User: What surface does this nanobody cover on its target, a DUF7683 domain-containing protein from Flavobacterium?

Target: MPYKRNNIVKIVTYIQESEYSNDLINREINCSHIPITILRTIFNNVGDDYEMFLPYEINLEKSITLNSFMNPPIMFDFSKYEYALQRYGDYEAI

Starting nanobody: QVQLVESGGGLVQAGGSLRLSCAASGIKGRIRVMGWYRQAPGKERELVAGIDVIEIYTYYADSVKGRFTISRDNAKNTVYLQMNSLKPEDTAVYYCAAIKFASASSRYWGQGTQVTVSS

Co-folded model of the target and the binder:
Amino acid sequence: MPYKRNNIVKIVTYIQESEYSNDLINREINCSHIPITILRTIFNNVGDDYEMFLPYEINLEKSITLNSFMNPPIMFDFSKYEYALQRYGDYEAI
Amino acid sequence: QVQLVESGGGLVQAGGSLRLSCAASGIKGRIRVMGWYRQAPGKERELVAGIDVIEIYTYYADSVKGRFTISRDNAKNTVYLQMNSLKPEDTAVYYCAAIKFASASSRYWGQGTQVTVSS
């Protein structure tokens, strides 16, 4: 069963850029405009994780495809950073 | 170099409690999910409880909801499973898991700790 949250009003999708040697996030890039149907195709069948709540690795091949949906394009630096696609539920403040 | 160190397993009577601990070290890059799986003899390994280390999501298998609690301390990369109201059906080897990415090659496992619940 996927995780559920009460009062989730939207799902936010971002690309997380982080350093290999520590837990530091360098930046997060919003890509919520990319439909999940496209993301499932890019990440090649996610099994029973239909909502893609698990973290997915972005390699060179996937970065090129993802960049076709980005304006401006993301400058990936795989020599310095690793990249994950992450999706989270978000609550709006009342 | 990668190490997941599990502790807290053992023999306990039905209705009893155990607390499992797991610390992960030596993993390059960011661990994103930690959790506990279990495997009874002749059965497939199943996810019992998980925690997203970035978000405060927790997951519990239906068979353990209300009895088991996963938590994480401030040191990060360390998780606990408080197991209350134990039943003989909870008897299994419990494996700590650390998940960097969803792919199988980015999941890391401990050696397992035996939990035996006697009636």

Advisor: It covers a face of strands and loops, including the target's Gln16, Ser18, Glu82, Ala84, Gln86 and Tyr88, and the stretch from Leu54 to Glu57. Numbering is sequential along each chain, with no antibody scheme. However believable, the structures and binding effects here are all computed, not measured.

User: In the first trial, Y59V replaces a binder CDR2 tyrosine resting on target Tyr3. Tighter or looser binding?

Advisor: Neither, really, by prediction. Val59 touches target Phe53 instead, perhaps trading one modest hydrophobic contact for another. The starting design remains the running best.

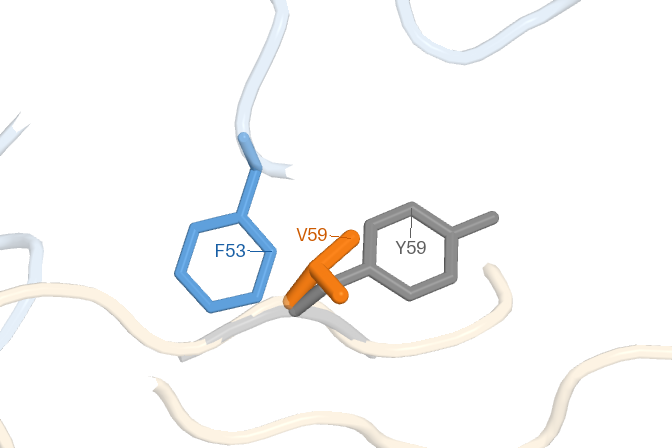
Y59V near target Phe53, with the old binder laid onto the new pose, the old side chain gray, the new one orange and target residues blue. Each close-up shows one of several predicted models, with close polar atoms joined by dashes; the description keeps to bonds found in a majority of the models.

User: Binder Arg32, in CDR1, hydrogen-bonds to target Gln16 and Ser18, forms a salt bridge with Glu82, and lies against Pro55, Ala84 and Gln86. Is R32N something I'd regret ordering?

Advisor: Probably; predicted binding gets worse, so it is dropped. No reliable pose emerges, but a short, neutral asparagine presumably cannot span those partners or pair with the acid.

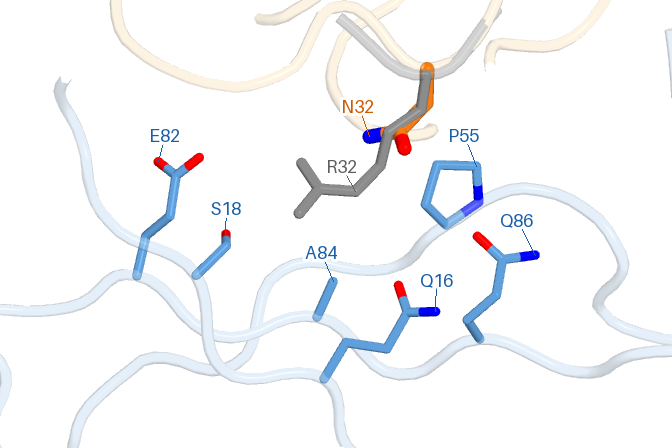
R32N with target Gln16, Ser18, Pro55, Glu82, Ala84 and Gln86.

User: Binder Asp52 touches target Tyr88, and binder Tyr59 touches target Tyr3. Say what D52P and Y59W together do to the interaction.

Advisor: They tighten the modelled interaction, and this becomes the running best. Pro52 has no stable contact, while Trp59 meets target Phe53. Binder Ile56 gains a backbone hydrogen bond to target Tyr91, and binder Phe101 leaves target Tyr56. This trial alone cannot credit either substitution.

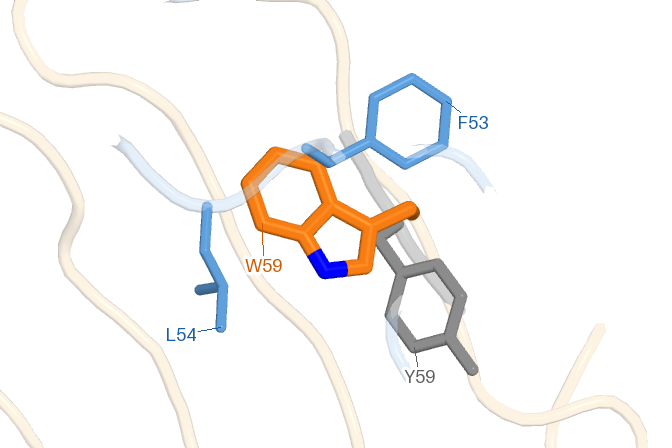
Y59W near target Phe53 and Leu54, with the old binder laid onto the new pose.

User: I'm planning to introduce W59Y, reverting the tryptophan that sits on target Phe53. What happens to binding?

Advisor: Predicted binding stays put, so Trp59 remains. Tyr59 also reaches target Phe53, as do binder Val33 and Pro52. Binder Arg30 gains a salt bridge to target Asp23, but the Ile56 hydrogen bond goes. Since tyrosine serves about equally, the earlier gain likely comes from Pro52, perhaps by shaping CDR2.

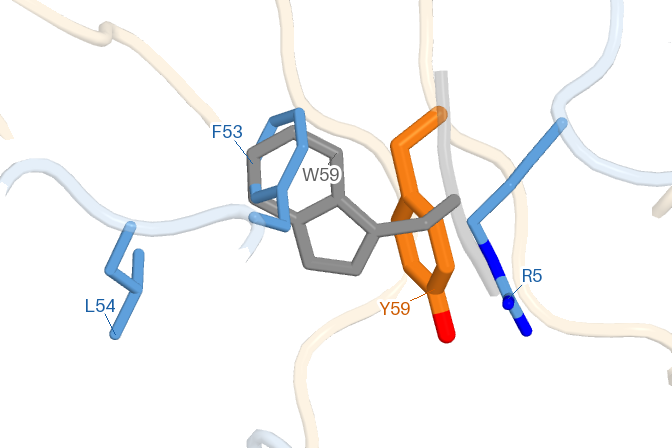
W59Y with target Arg5, Phe53 and Leu54.

User: Binder Phe101, in CDR3, lies against target Glu57, Glu82 and Ala84. Would swapping the running best for the F101K variant improve our hit?

Advisor: No, it is a large predicted setback and is discarded. The complex has no trustworthy pose. Despite the nearby acids, this spot may need a broad, flat ring.

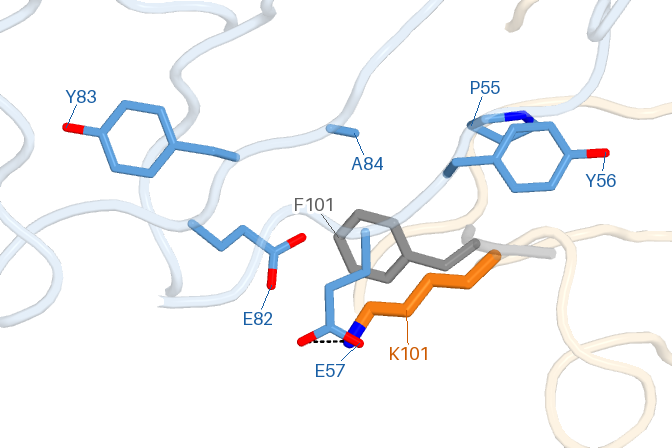
F101K with target Glu57, Glu82 and Ala84.

User: Binder Ile56 touches target Tyr3 and Tyr91, with a backbone hydrogen bond to the latter. Does I56D reduce affinity?

Advisor: No, it raises predicted affinity and joins the running best. Asp56 makes no lasting target contact, but binder Pro52 now meets target Tyr88, and binder Tyr60 meets target Tyr3. The benefit may be indirect, with a small polar residue letting CDR2 settle differently.

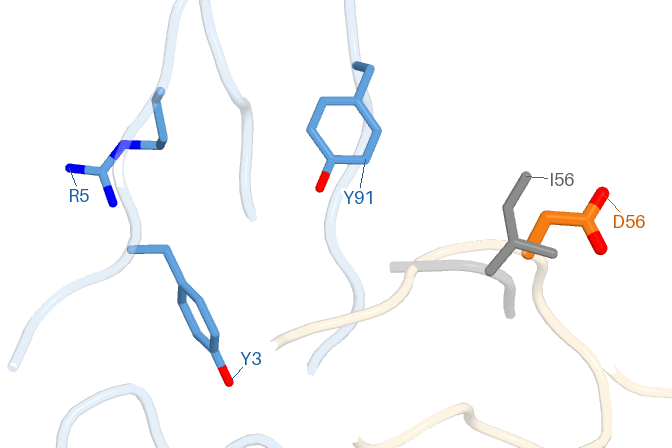
I56D with target Tyr3, Arg5 and Tyr91.

User: Binder Tyr57 rests on target Phe53, Gly89 and Tyr91. Tighter or looser after Y57I?

Advisor: Looser, in the prediction, so Tyr57 stays. Ile57 keeps target Gly89 and Tyr91 but loses Phe53, while binder Ile54 picks up target Tyr88. A short, branched side chain may fit this patch poorly.

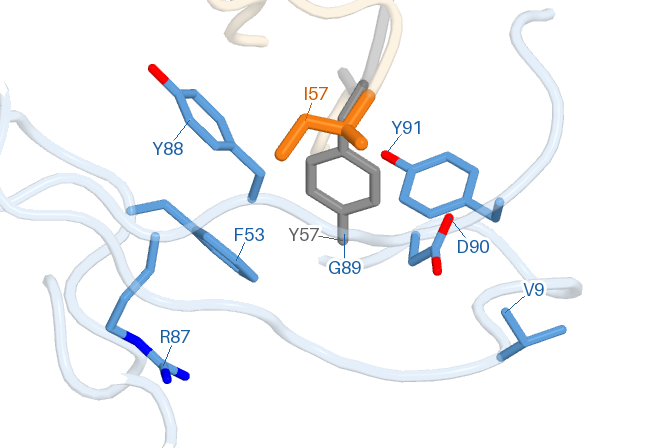
Y57I with target Phe53, Gly89 and Tyr91.

User: Binder Arg32 still has its network around target Gln16, Ser18 and Glu82. Would I regret ordering R32H?

Advisor: Probably; computed binding gets much worse, and arginine stays. His32 retains target Gln16, Pro55 and Ala84 but loses Ser18, Gln86 and the Glu82 salt bridge. Binder Tyr60 and Phe101 also shed contacts, and binder Lys100 pairing with target Glu82 does not compensate. As with asparagine, reach and charge seem to be missing.

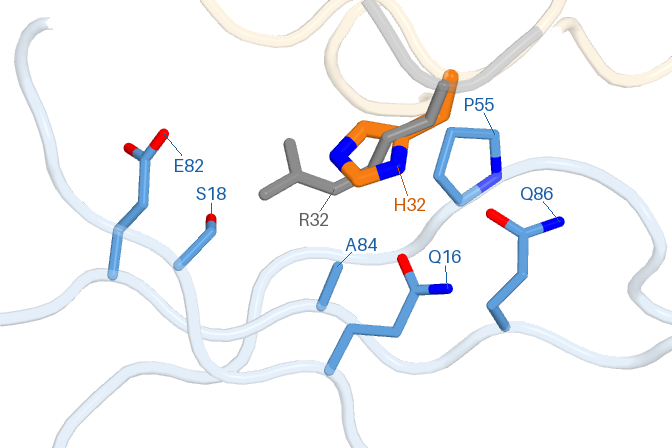
R32H with target Gln16, Ser18, Pro55, Glu82, Ala84 and Gln86.

User: Binder Glu55 leans on target Tyr88. Say what E55R does to the interaction.

Advisor: It tightens the predicted interaction and is carried forward. Arg55 keeps target Tyr88 and adds a salt bridge to target Glu28, although binder Tyr60 leaves target Tyr3. Reversing the charge plausibly turns repulsion into attraction.

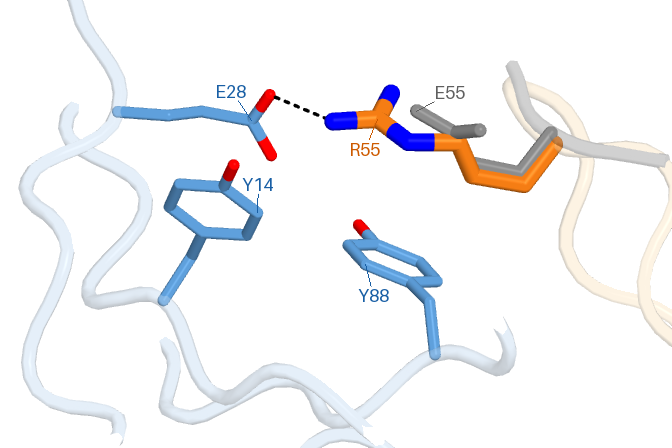
E55R with target Tyr14, Glu28 and Tyr88.

User: Binder Tyr57 now touches target Phe53, Tyr88, Gly89 and Tyr91, and binder Trp59 shares that Phe53. What happens if I introduce Y57K and W59Y?

Advisor: Modelled binding stays put, as does the running best. Lys57 lies along target Ile11, Tyr88 and Gly89. Binder Tyr59, Val33 and Pro52 touch target Phe53, and binder Arg55 reaches target Tyr14. Lysine's long hydrocarbon stem may partly stand in for the ring.

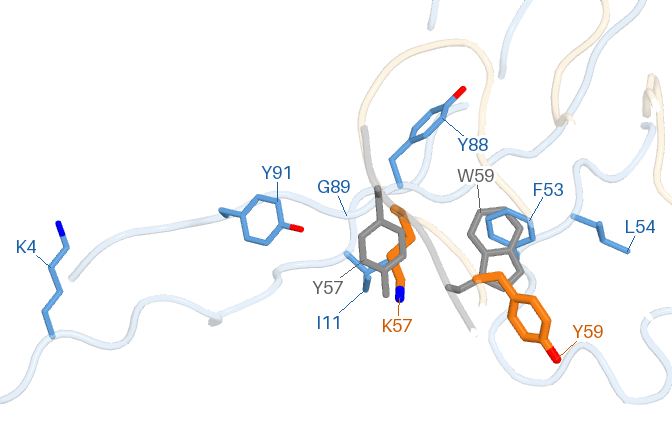
Y57K and W59Y with target Ile11, Phe53, Tyr88 and Gly89.

User: Another trial pairs Y57K, at that same aromatic patch, with K100R, where the binder's lysine only grazes target Pro55. Would this variant improve our hit?

Advisor: No, it is predicted to be a lateral change and is not adopted. Lys57 keeps target Tyr88 and Gly89 and pairs with Asp90, while Arg100 pairs with target Glu82. Binder Arg55 adds contact with target Tyr14 and a hydrogen bond to Tyr88. These gains may merely offset the lost ring contacts.

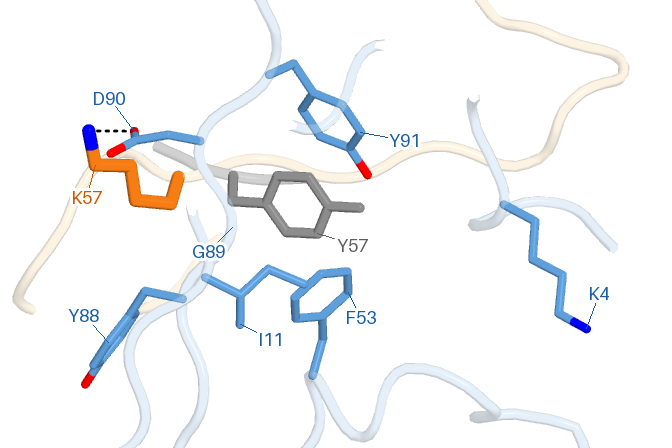
Y57K with target Tyr88, Gly89 and Asp90.

User: Does K100R alone, replacing that slight brush with target Pro55, reduce affinity?

Advisor: No, it leaves computed affinity as is, and Lys100 remains. Arg100 again forms a salt bridge with target Glu82, which may add little because binder Arg32 already engages that acid.

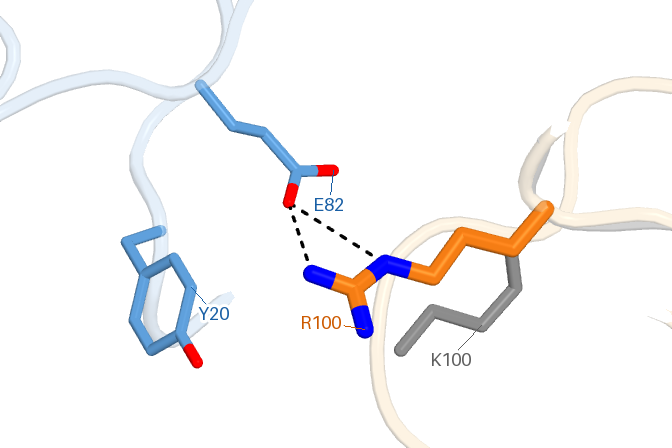
K100R with target Tyr20 and Glu82.

User: Back to binder Tyr57 on its aromatic patch and Trp59 on target Phe53: tighter or looser after Y57I with W59Y?

Advisor: Looser, by prediction, so neither is kept. Ile57 holds only target Tyr88 and Gly89, while binder Tyr59, Val33 and Pro52 touch target Phe53. The earlier single substitutions point to isoleucine as the cause. Lysine loses the same aromatic partners without a net penalty, so side-chain shape may matter more than those contacts.

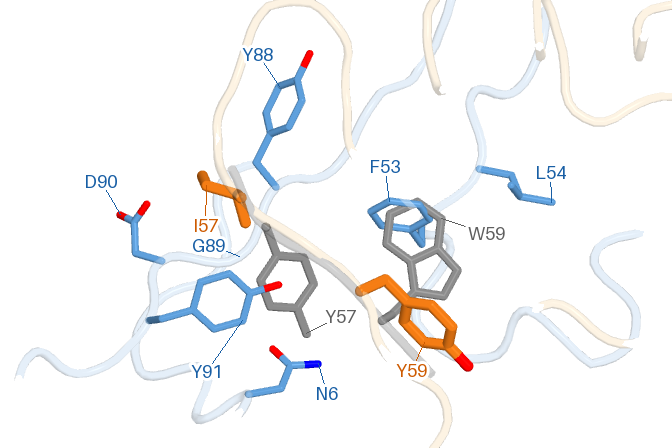
Y57I and W59Y with target Phe53, Tyr88, Gly89 and Tyr91.

User: Binder Val33 sits on target Pro55, and binder Arg55 engages target Glu28 and Tyr88. Would I regret ordering V33A with R55L?

Advisor: Probably; predicted binding gets far worse, and both are dropped. Ala33 hardly reaches target Pro55, and Leu55 keeps target Tyr88 without the salt bridge. Binder Pro52 leaves target Tyr88, while binder Trp59 gains target Leu54. Lost packing and lost charge could both contribute, but neither substitution is tested alone.

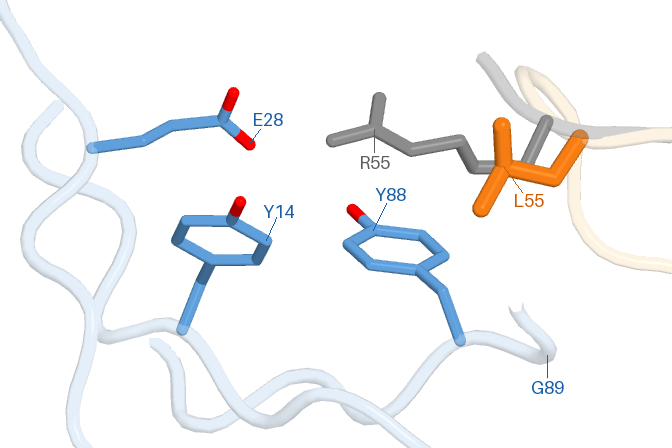
R55L with target Tyr14, Glu28 and Tyr88.

User: Binder Ala104, in CDR3, has no consistent target contact. Say what A104W does.

Advisor: Nothing notable; the modelled interaction holds, and Ala104 stays. Trp104 finds no steady partner either, so its bulk probably sits outside the interface.

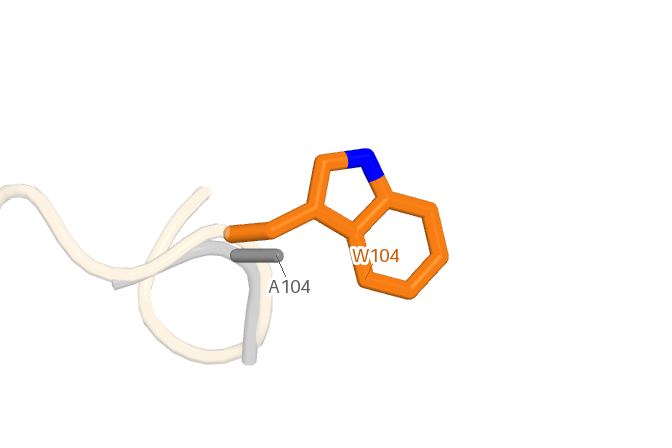
A104W, with no target residue close enough to draw.

User: I'm planning F101K on the present running best, where the binder's ring still covers target Glu57, Glu82 and Ala84. What happens?

Advisor: Predicted binding decreases sharply, so Phe101 stays. This time Lys101 forms salt bridges with target Glu57 and Glu82, but it loses Ala84. Ion pairs, which compete with water, apparently cannot replace the ring's packing.

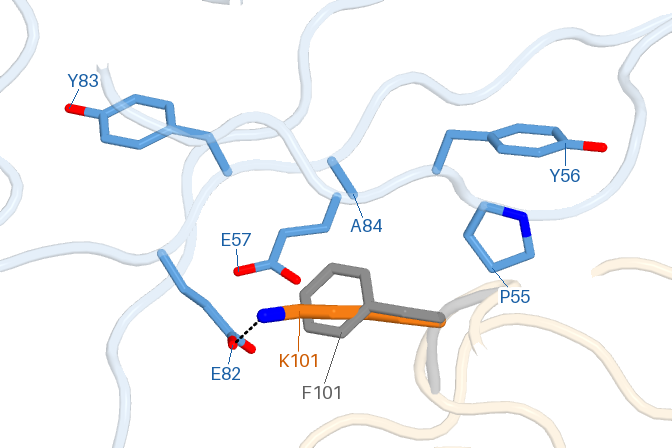
F101K with target Glu57, Glu82 and Ala84.

User: Which design is best overall, and what does this target want?

Advisor: The best carries D52P, E55R, I56D and Y59W. It is predicted to bind far better than the start, with a confidently modelled interface.

Final nanobody: QVQLVESGGGLVQAGGSLRLSCAASGIKGRIRVMGWYRQAPGKERELVAGIPVIRDYTWYADSVKGRFTISRDNAKNTVYLQMNSLKPEDTAVYYCAAIKFASASSRYWGQGTQVTVSS

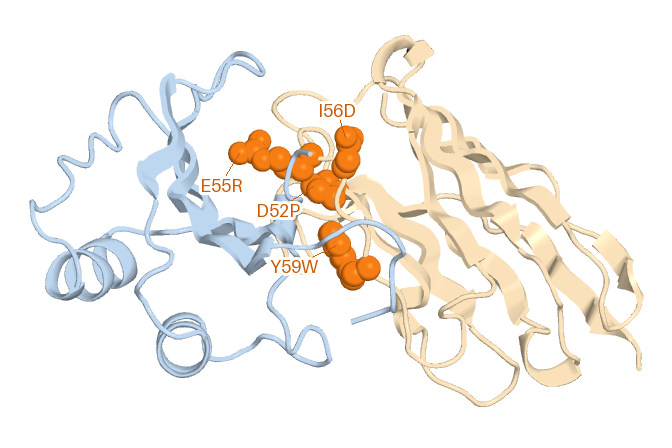
The whole final complex, with the target pale blue, the binder pale orange and side chains that differ from the start as orange spheres.

The predictions favor two binder anchors: Arg32, long and positive, reaching target Gln16, Ser18 and Glu82, and Phe101, a ring over target Glu57, Glu82 and Ala84. Around them, binder Val33 and Ile99 rest on target Pro55, binder Ala102 hydrogen-bonds to its backbone, and binder Arg30 holds target Asp23 and Ile25, though none is tested alone.

In the binder's CDR2, they favor proline at 52, arginine at 55 facing target Glu28, and aspartate over isoleucine at 56. Tyrosine suits 57, with lysine tolerated in the pairs tried, and either tryptophan or tyrosine at 59 covers target Phe53.

They argue against shorter, neutral residues at binder position 32, lysine at 101, isoleucine at 57, and V33A combined with R55L. Arginine at 100 and extra bulk at 104 bring no predicted gain.